# Side-chain edits in a nanobody directed at the sulfur carrier protein ThiS

The surface that the nanobody covered on the bacterial sulfur carrier protein ThiS was built around neighbouring strands bearing a tryptophan, a proline and a leucine. Arginines and a glutamate bordered this largely nonpolar face, and a patch of methionine and isoleucine lay beside it. All structures and binding effects described here were computed, and none was measured.

Target sequence: MIRVNGRELSWRPGMTIQDVLDDCGYTFRMIAVWVDGVPYRREQFSGTAVPDGAEIQALHMISGG

Starting nanobody sequence: DVQLVESGGGLVQPGGSLRLSCAASGRTLSNYVMGWFRQAPGKEREFIGAIFWSDGKAYYALSEKGRFTISRDNSKNTLYLQMNSLRPEDTAVYYCAAVRYRPGRSEPDEYWGQGTLVTVSS

Backbone model:
Amino acid sequence: MIRVNGRELSWRPGMTIQDVLDDCGYTFRMIAVWVDGVPYRREQFSGTAVPDGAEIQALHMISGG
Amino acid sequence: DVQLVESGGGLVQPGGSLRLSCAASGRTLSNYVMGWFRQAPGKEREFIGAIFWSDGKAYYALSEKGRFTISRDNSKNTLYLQMNSLRPEDTAVYYCAAVRYRPGRSEPDEYWGQGTLVTVSS
């Protein structure tokens, strides 16, 4: 299991950051994703595998403040 | 904790240039993503762009037309917004923000400045 913005998600071997966003149904253009406190930019999402048990936070820069 | 203080706002004529600064104090910024936003009167806050502090790589909103440049000076813990070819439509309060997640924490570290006013008028 991994955690994405406080939500649990099933993990699979080879799962990338982009796979995580797709599985969550995120359609927003994300600026950054932190995997266990390390930030990744959009160009890295398809090339970055997430480990099982990862804590992931995705930042969408449209905020109601 | 990180405290953010914007400066450099003011009155500028159309076609002019202005550089905003956002001084960060407190902790090192190595895992932060920092950004610039603006809010014109009566409008929703608009994202301008962000920068990954660790390597200085900047992103811009899809609507950004290349007049603005985001940079940072790691030795001064300062974020910059260079604004060129300013137009009256750029009049707004400009804000900086800093965000990171720490391992083992359920909430982000998220900080905002109080804003600096930019007025573009003849």

Residues were numbered sequentially along each chain, not by an antibody convention. In the starting model, the target's Trp34 was surrounded by Asn31 and Val33 of the binder's first complementarity-determining loop (CDR1) and by Val99 and Tyr101 of CDR3. The target's Arg41 met four CDR2 residues: Phe52, Lys57, Tyr59 and, through a salt bridge, Asp55. From the binder's framework, Phe47 lay against target Ile31 and Met61, and Leu62 against target Arg29. A script chose the edits, and each candidate was made from and compared with the incumbent, the best design up to that point.

(1) F52K, in CDR2, was predicted to weaken binding. The binder's Phe52 had rested against target Ala32, Pro39, Tyr40 and Arg41, whereas the lysine candidate could not be placed reliably. Replacing a flat, nonpolar ring with a flexible cation probably cost packing, and it would also have brought positive charge near the target's arginine.

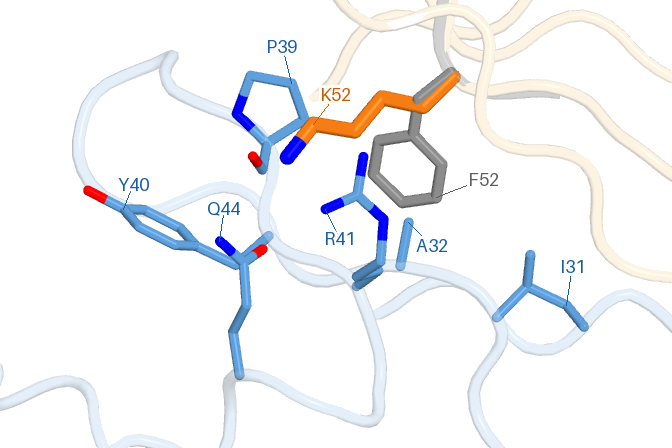
F52K laid onto the incumbent's pose, with the old side chain in gray, the new one in orange and target residues, including Ala32, Pro39, Tyr40 and Arg41, in blue. Only one of the repeated predictions is pictured each time, with dashes for its possible hydrogen bonds; the description keeps to bonds found in a majority of the models.

(2) F52E put the opposite charge at the same site and was disfavored by the calculation. Glutamate could in principle have paired with target Arg41, but no dependable binding geometry emerged. Since both charges fared poorly, loss of the ring's nonpolar contact was a likelier cause than repulsion alone.

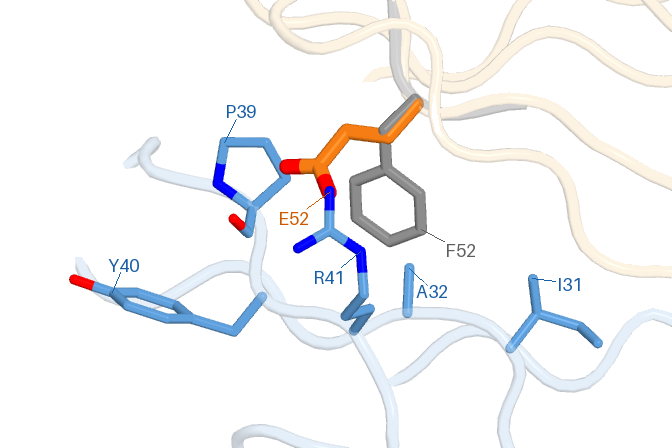
F52E laid onto the incumbent's pose, among target Ala32, Pro39, Tyr40 and Arg41.

(3) N31R/R100N, in CDR1 and CDR3, left predicted binding about the same. The binder's Arg31 kept the backbone hydrogen bond to target Trp34, and traded contact with target Pro39 for packing against Gly37 and a hydrogen bond to that glycine's backbone. Binder Asn100 hydrogen-bonded to Trp34, which Arg100 had only grazed, and binder Tyr101 gained a bond to target Glu55. The added bonds brought no net advantage, and the edits were not kept.

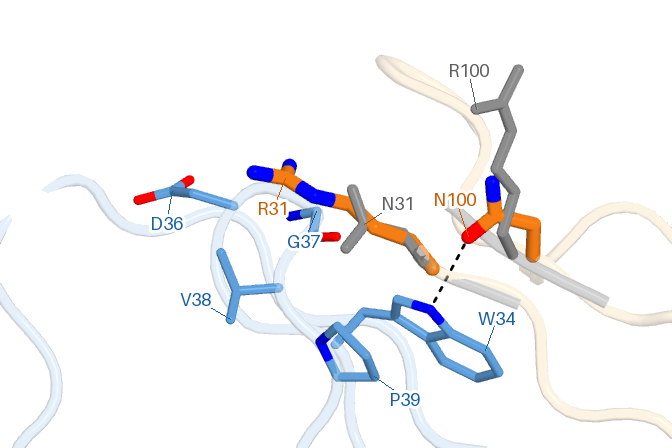
N31R/R100N beside target Trp34, Gly37 and Pro39.

(4) N31E/Y101R was expected to hurt binding. Both original residues had engaged the target's Trp34, with binder Asn31 also touching target Pro39 and binder Tyr101 touching target Gln57. The candidate's placement was uncertain. Two new charges may have suited this mostly uncharged surface poorly, but their effects could not be separated.

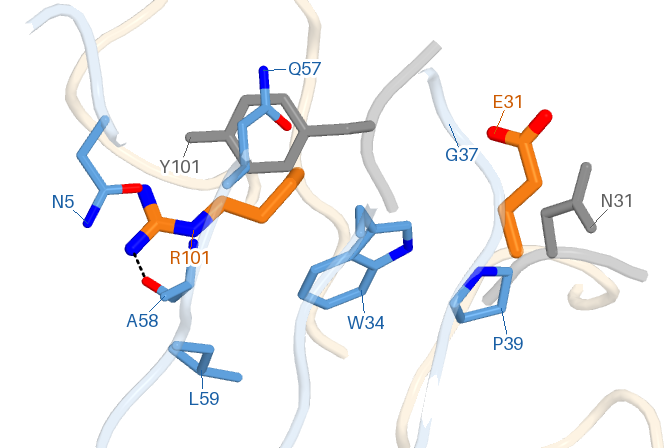
N31E/Y101R with target Trp34, Pro39, Gln57 and Leu59.

(5) Y101P, in CDR3, was neither favored nor disfavored. Proline stayed against target Trp34 and touched Gly37 in place of Gln57. The binder shifted, so that its Arg102 and Arg105 formed backbone hydrogen bonds to target Gln57, while its Asn31 left target Pro39 and its Pro103 left target Gly37. The new bonds may have offset the missing ring. The starting design remained the incumbent.

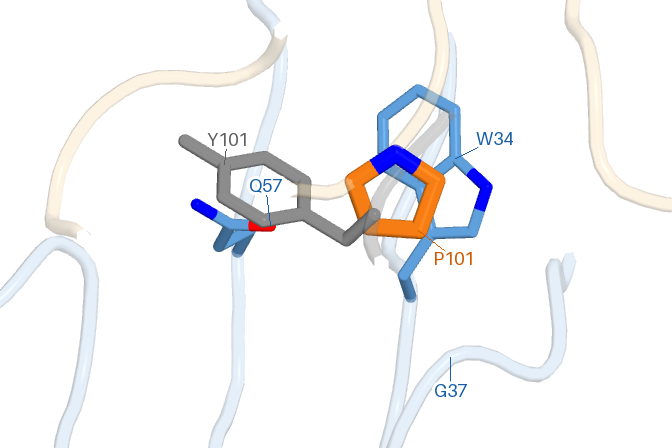
Y101P near target Trp34, Gly37 and Gln57.

(6) Y59V/E110Y, in CDR2 and CDR3, was predicted to strengthen binding, and this candidate became the incumbent. The binder's Tyr59 had lain against target Arg41 and Arg42 and hydrogen-bonded to the Arg42 backbone and to Glu43; valine retained only the contact with Arg41. At binder position 110, neither glutamate nor tyrosine touched the target consistently. The contacts therefore did not explain the gain, and neither edit could be credited alone.

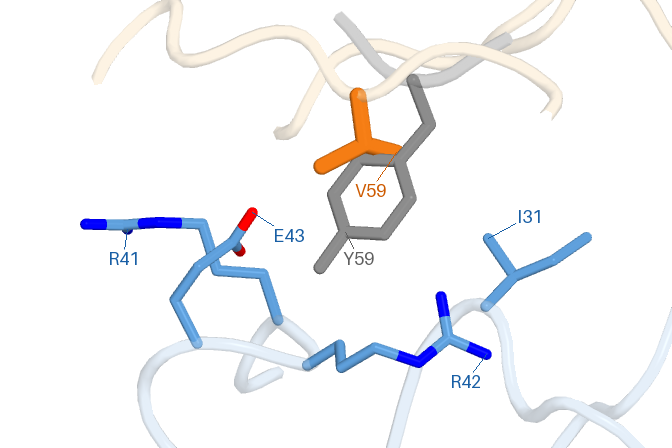
Y59V with target Ile31, Arg41, Arg42 and Glu43.

(7) With N31T/R100I, the candidate was expected to be a much weaker binder. In the new incumbent, binder Asn31 hydrogen-bonded to target Trp34 and the Gly37 backbone and rested on Pro39, while binder Arg100 made only glancing contact with Trp34. No trustworthy complex was obtained after the edits, leaving the share of each unknown.

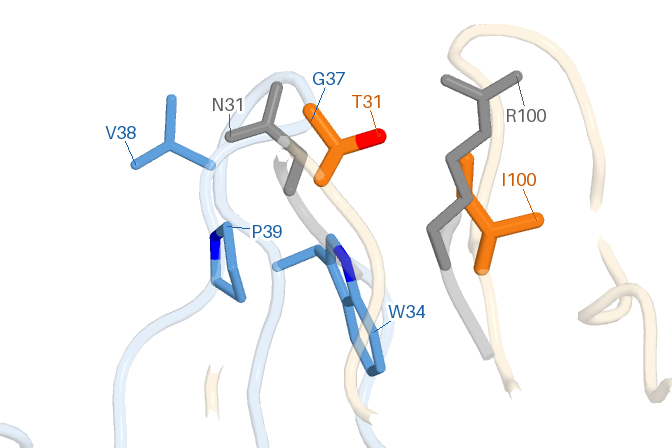
N31T/R100I alongside target Trp34, Gly37, Val38 and Pro39.

(8) N31T/Y110E was predicted to diminish binding. The binder's Thr31 preserved the backbone hydrogen bond to target Trp34 but lost the bond to Gly37 and the contact with Pro39, perhaps because its branched side chain had less reach than asparagine. Binder position 110, returned to glutamate, still had no stable partner on the target. Either edit could have contributed, and neither was retained.

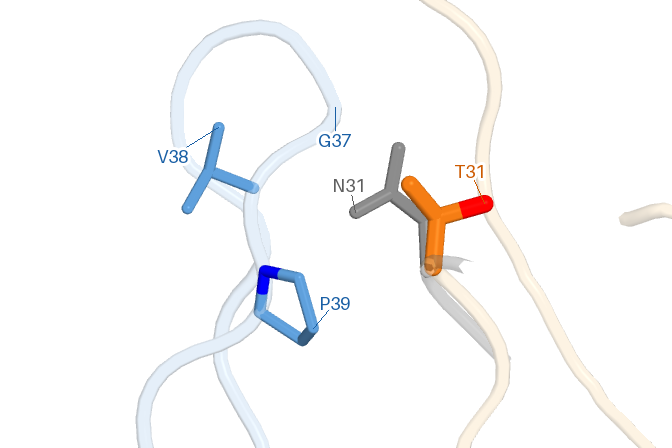
N31T next to target Gly37, Val38 and Pro39.

(9) K57Y, in CDR2, was predicted to boost binding greatly and was carried forward with Y59V/E110Y. The binder's Lys57 had only lain against target Arg41, whereas tyrosine contacted both Arg41 and Glu43 and hydrogen-bonded to the latter. An aromatic ring tipped with a hydroxyl plausibly suited this pair, offering a flat face to the arginine and a donor to the glutamate. Farther away, binder Phe47 exchanged target Ile31 for Met30 and Ile62, binder Phe37 reached target Gly64, and binder Gly104 lost a backbone hydrogen bond to target Glu55.

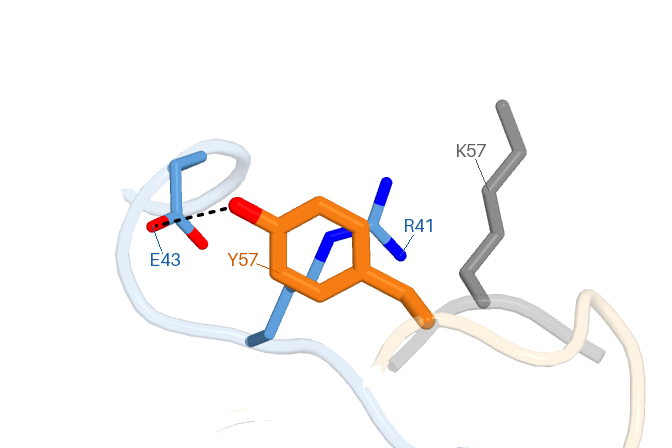
K57Y beside target Arg41 and Glu43.

(10) V33D/Y57K was strongly disfavored by the calculation. It placed a carboxylate where the binder's Val33 had met target Trp34, and removed the tyrosine that spanned target Arg41 and Glu43. The resulting complex was too uncertain to interpret. Undoing K57Y probably accounted for some of the loss, so the cost of aspartate itself remained unknown.

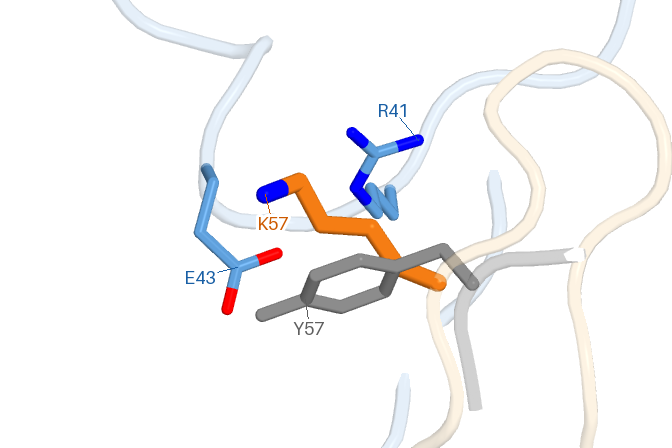
Y57K laid onto the incumbent's pose, by target Arg41 and Glu43.

(11) Y101P, now made on the incumbent carrying Tyr57, Val59 and Tyr110, was expected to hurt binding severely. Proline again touched target Trp34 and Gly37 and gave up Gln57, but the backbone bonds to Gln57 seen in candidate 5 were not gained. Binder Pro103 lost target Asp36 and Gly37, and binder Asn31 lost target Pro39, although binder Tyr110 reached target Leu59. Tolerance of proline thus seemed to depend on whether the rest of the design allowed a compensating shift.

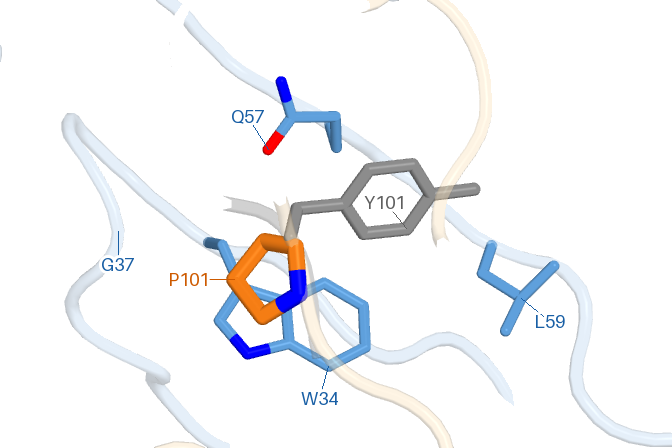
Y101P with target Trp34, Gly37, Gln57 and Leu59.

(12) Y101L was predicted to weaken binding sharply. Leucine offered a nonpolar replacement for the ring that had lain against target Trp34 and Gln57, yet the candidate found no well-defined position on the target. Hydrophobicity alone was apparently insufficient, and tyrosine's flat shape or length may have mattered.

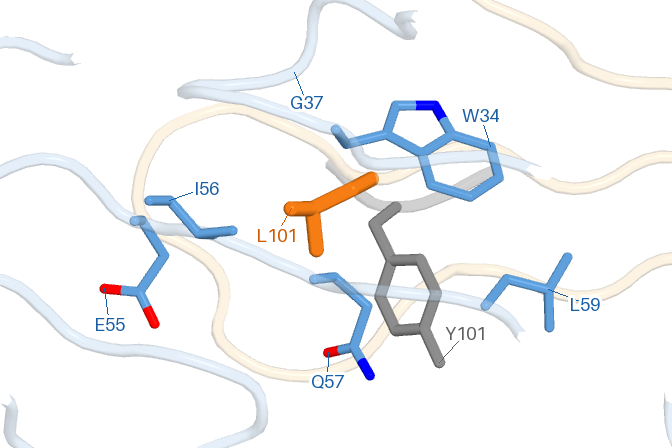
Y101L among target Trp34, Glu55, Gln57 and Leu59.

(13) Y101N/P103L, both in CDR3, gave a candidate expected to be a far weaker binder. The incumbent's Tyr101 had covered target Trp34 and Gln57, and its Pro103 had sat against the target loop at Asp36 and Gly37. The new contacts could not be established. Losing the aromatic surface, proline's restraint on the backbone, or both could have unsettled CDR3.

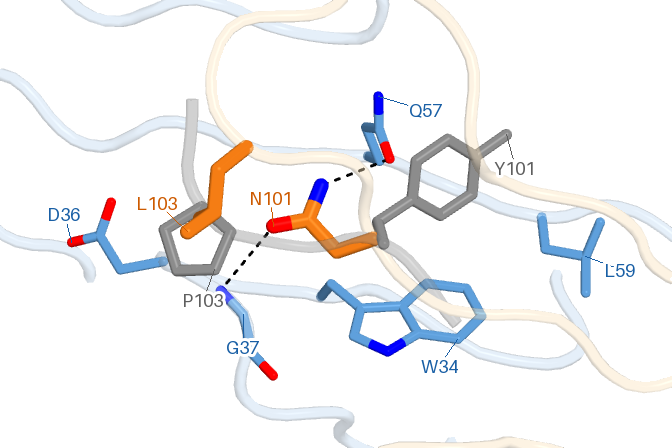
Y101N/P103L near target Trp34, Asp36, Gly37 and Gln57.

(14) Y101T was heavily disfavored by the calculation. Threonine still touched target Trp34 and Gln57 and even added a hydrogen bond to the latter. In the framework, however, binder Phe37 lost target Gly64, and binder Phe47 returned from target Met30 and Ile62 to Ile31. The local bond apparently could not make up for a smaller side chain and altered packing elsewhere.

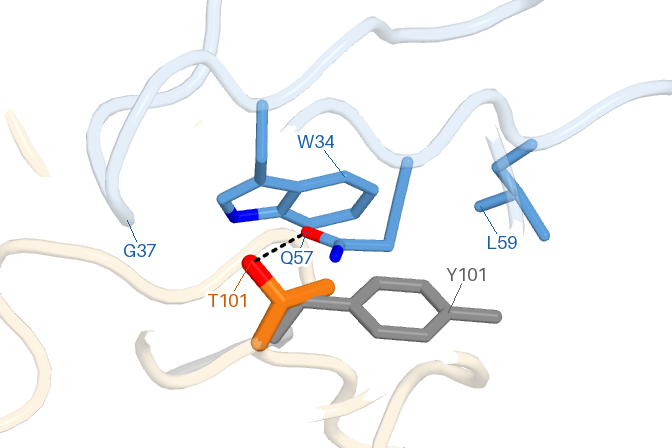
Y101T alongside target Trp34, Gln57 and Leu59.

(15) R100L, in CDR3, was predicted to diminish binding greatly. The binder's Arg100 had scarcely brushed target Trp34, and the leucine candidate yielded no reliable complex, so direct contacts did not explain the result. A preference for a polar residue would have fitted the asparagine of candidate 3 and the isoleucine of candidate 7, although both came with another edit.

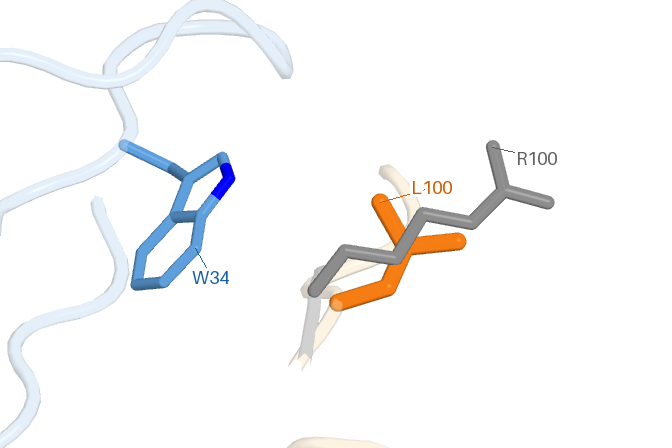
R100L next to target Trp34.

(16) F52E, repeated on the current incumbent, was expected to hurt binding substantially. The binder's Phe52 had still occupied the site formed by target Ala32, Pro39, Tyr40 and Arg41, and glutamate again left the placement unresolved. Binder Tyr57, though also against Arg41, did not appear to make this ring dispensable.

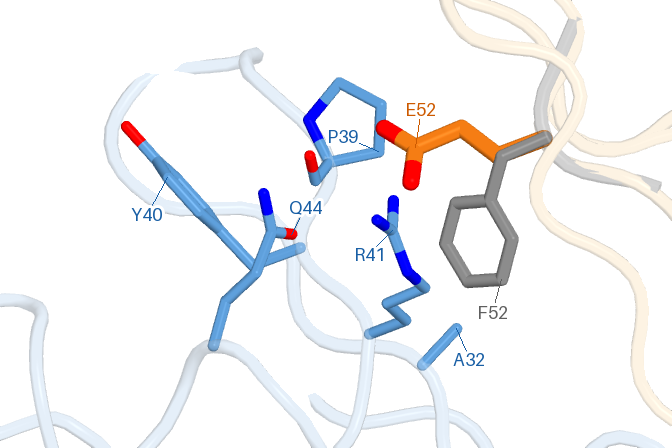
F52E laid onto the incumbent's pose, with target Ala32, Pro39, Tyr40, Arg41 and Gln44.

(17) Y57T was predicted to weaken binding by a large margin. Threonine kept contact with target Arg41 but neither touched nor hydrogen-bonded to Glu43. The more distant changes that had accompanied K57Y, at binder Phe37, Phe47 and Gly104, were all reversed. Because threonine was also uncharged and carried a hydroxyl, tyrosine's advantage over lysine probably came from its ring and reach, beyond simple removal of a charge.

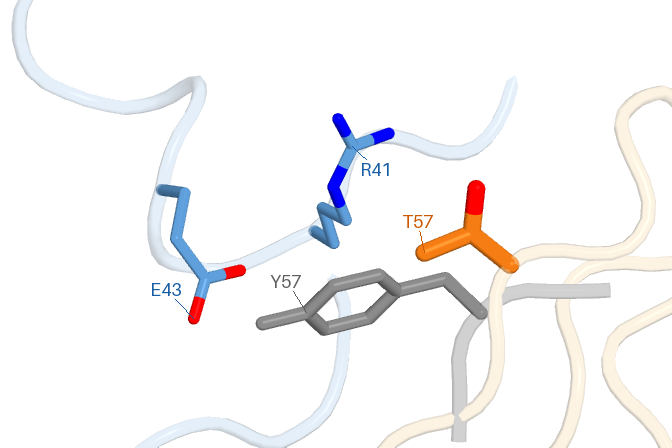
Y57T with target Arg41 and Glu43.

(18) For V59E/Y101S, the expectation was a much weaker binder. In this incumbent, binder Val59 lay against target Met30 and Met61, and glutamate retained only Met30. Binder Ser101 still touched target Trp34 and Gln57, and binder Gly104 regained its backbone bond to target Glu55. A charge beside the methionines and reduced cover for the tryptophan were both plausible causes.

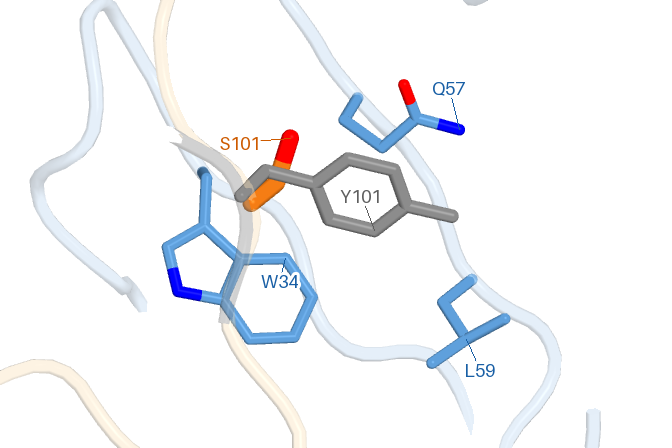
Y101S near target Trp34, Gln57 and Leu59.

(19) V59I/Y101R was strongly disfavored. Binder Ile59 kept contact with target Met30 and Met61, as did binder Arg101 with target Trp34 and Gln57. CDR3 gained backbone hydrogen bonds to target Gln57 and Glu55, but binder Tyr57 lost its bond to target Glu43, and binder Pro103 left target Gly37. These losses may have outweighed the gains. Earlier replacements of Tyr101 cast suspicion on the arginine, although its effect was not isolated.

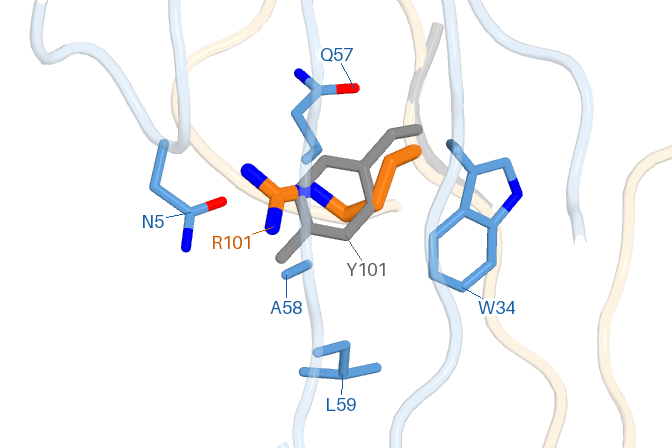
Y101R among target Asn5, Trp34, Gln57 and Leu59.

The best design overall was candidate 9, which carried K57Y/Y59V/E110Y. It was expected to be a far stronger binder than the starting nanobody, and its interface was modelled with moderate confidence.

Final nanobody sequence: DVQLVESGGGLVQPGGSLRLSCAASGRTLSNYVMGWFRQAPGKEREFIGAIFWSDGYAVYALSEKGRFTISRDNSKNTLYLQMNSLRPEDTAVYYCAAVRYRPGRSEPDYYWGQGTLVTVSS

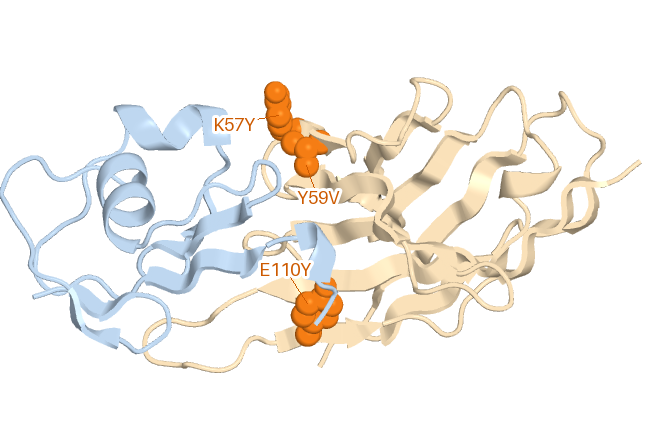
The final complex, with the target in pale blue, the binder in pale orange and the side chains changed by K57Y/Y59V/E110Y as orange spheres.

Taken together, the predictions favored aromatic side chains around the target's Arg41 and Trp34. Near Arg41, they favored binder Phe52 over either charged replacement, and binder Tyr57, long enough to hydrogen-bond to target Glu43, over lysine or threonine. At Trp34, they favored binder Tyr101 over leucine, threonine and, in the improved design, proline. Binder Asn31, Val33, Val99 and Pro103 completed that region, and binder Asp55 paired with target Arg41, but none of these was edited alone.

The favored design also presented nonpolar side chains, Phe47 and Val59, to the target's Met30 and Met61, while its Phe37, Tyr110 and Trp112 met the target's terminal glycines. Val59 and Tyr110 were supported only as a pair. The predictions argued against charge at binder position 52, smaller side chains at 57 or 101, and leucine in place of Arg100, despite that residue's marginal contact. They favored keeping close aromatic and nonpolar packing across the whole surface over adding hydrogen bonds at its expense.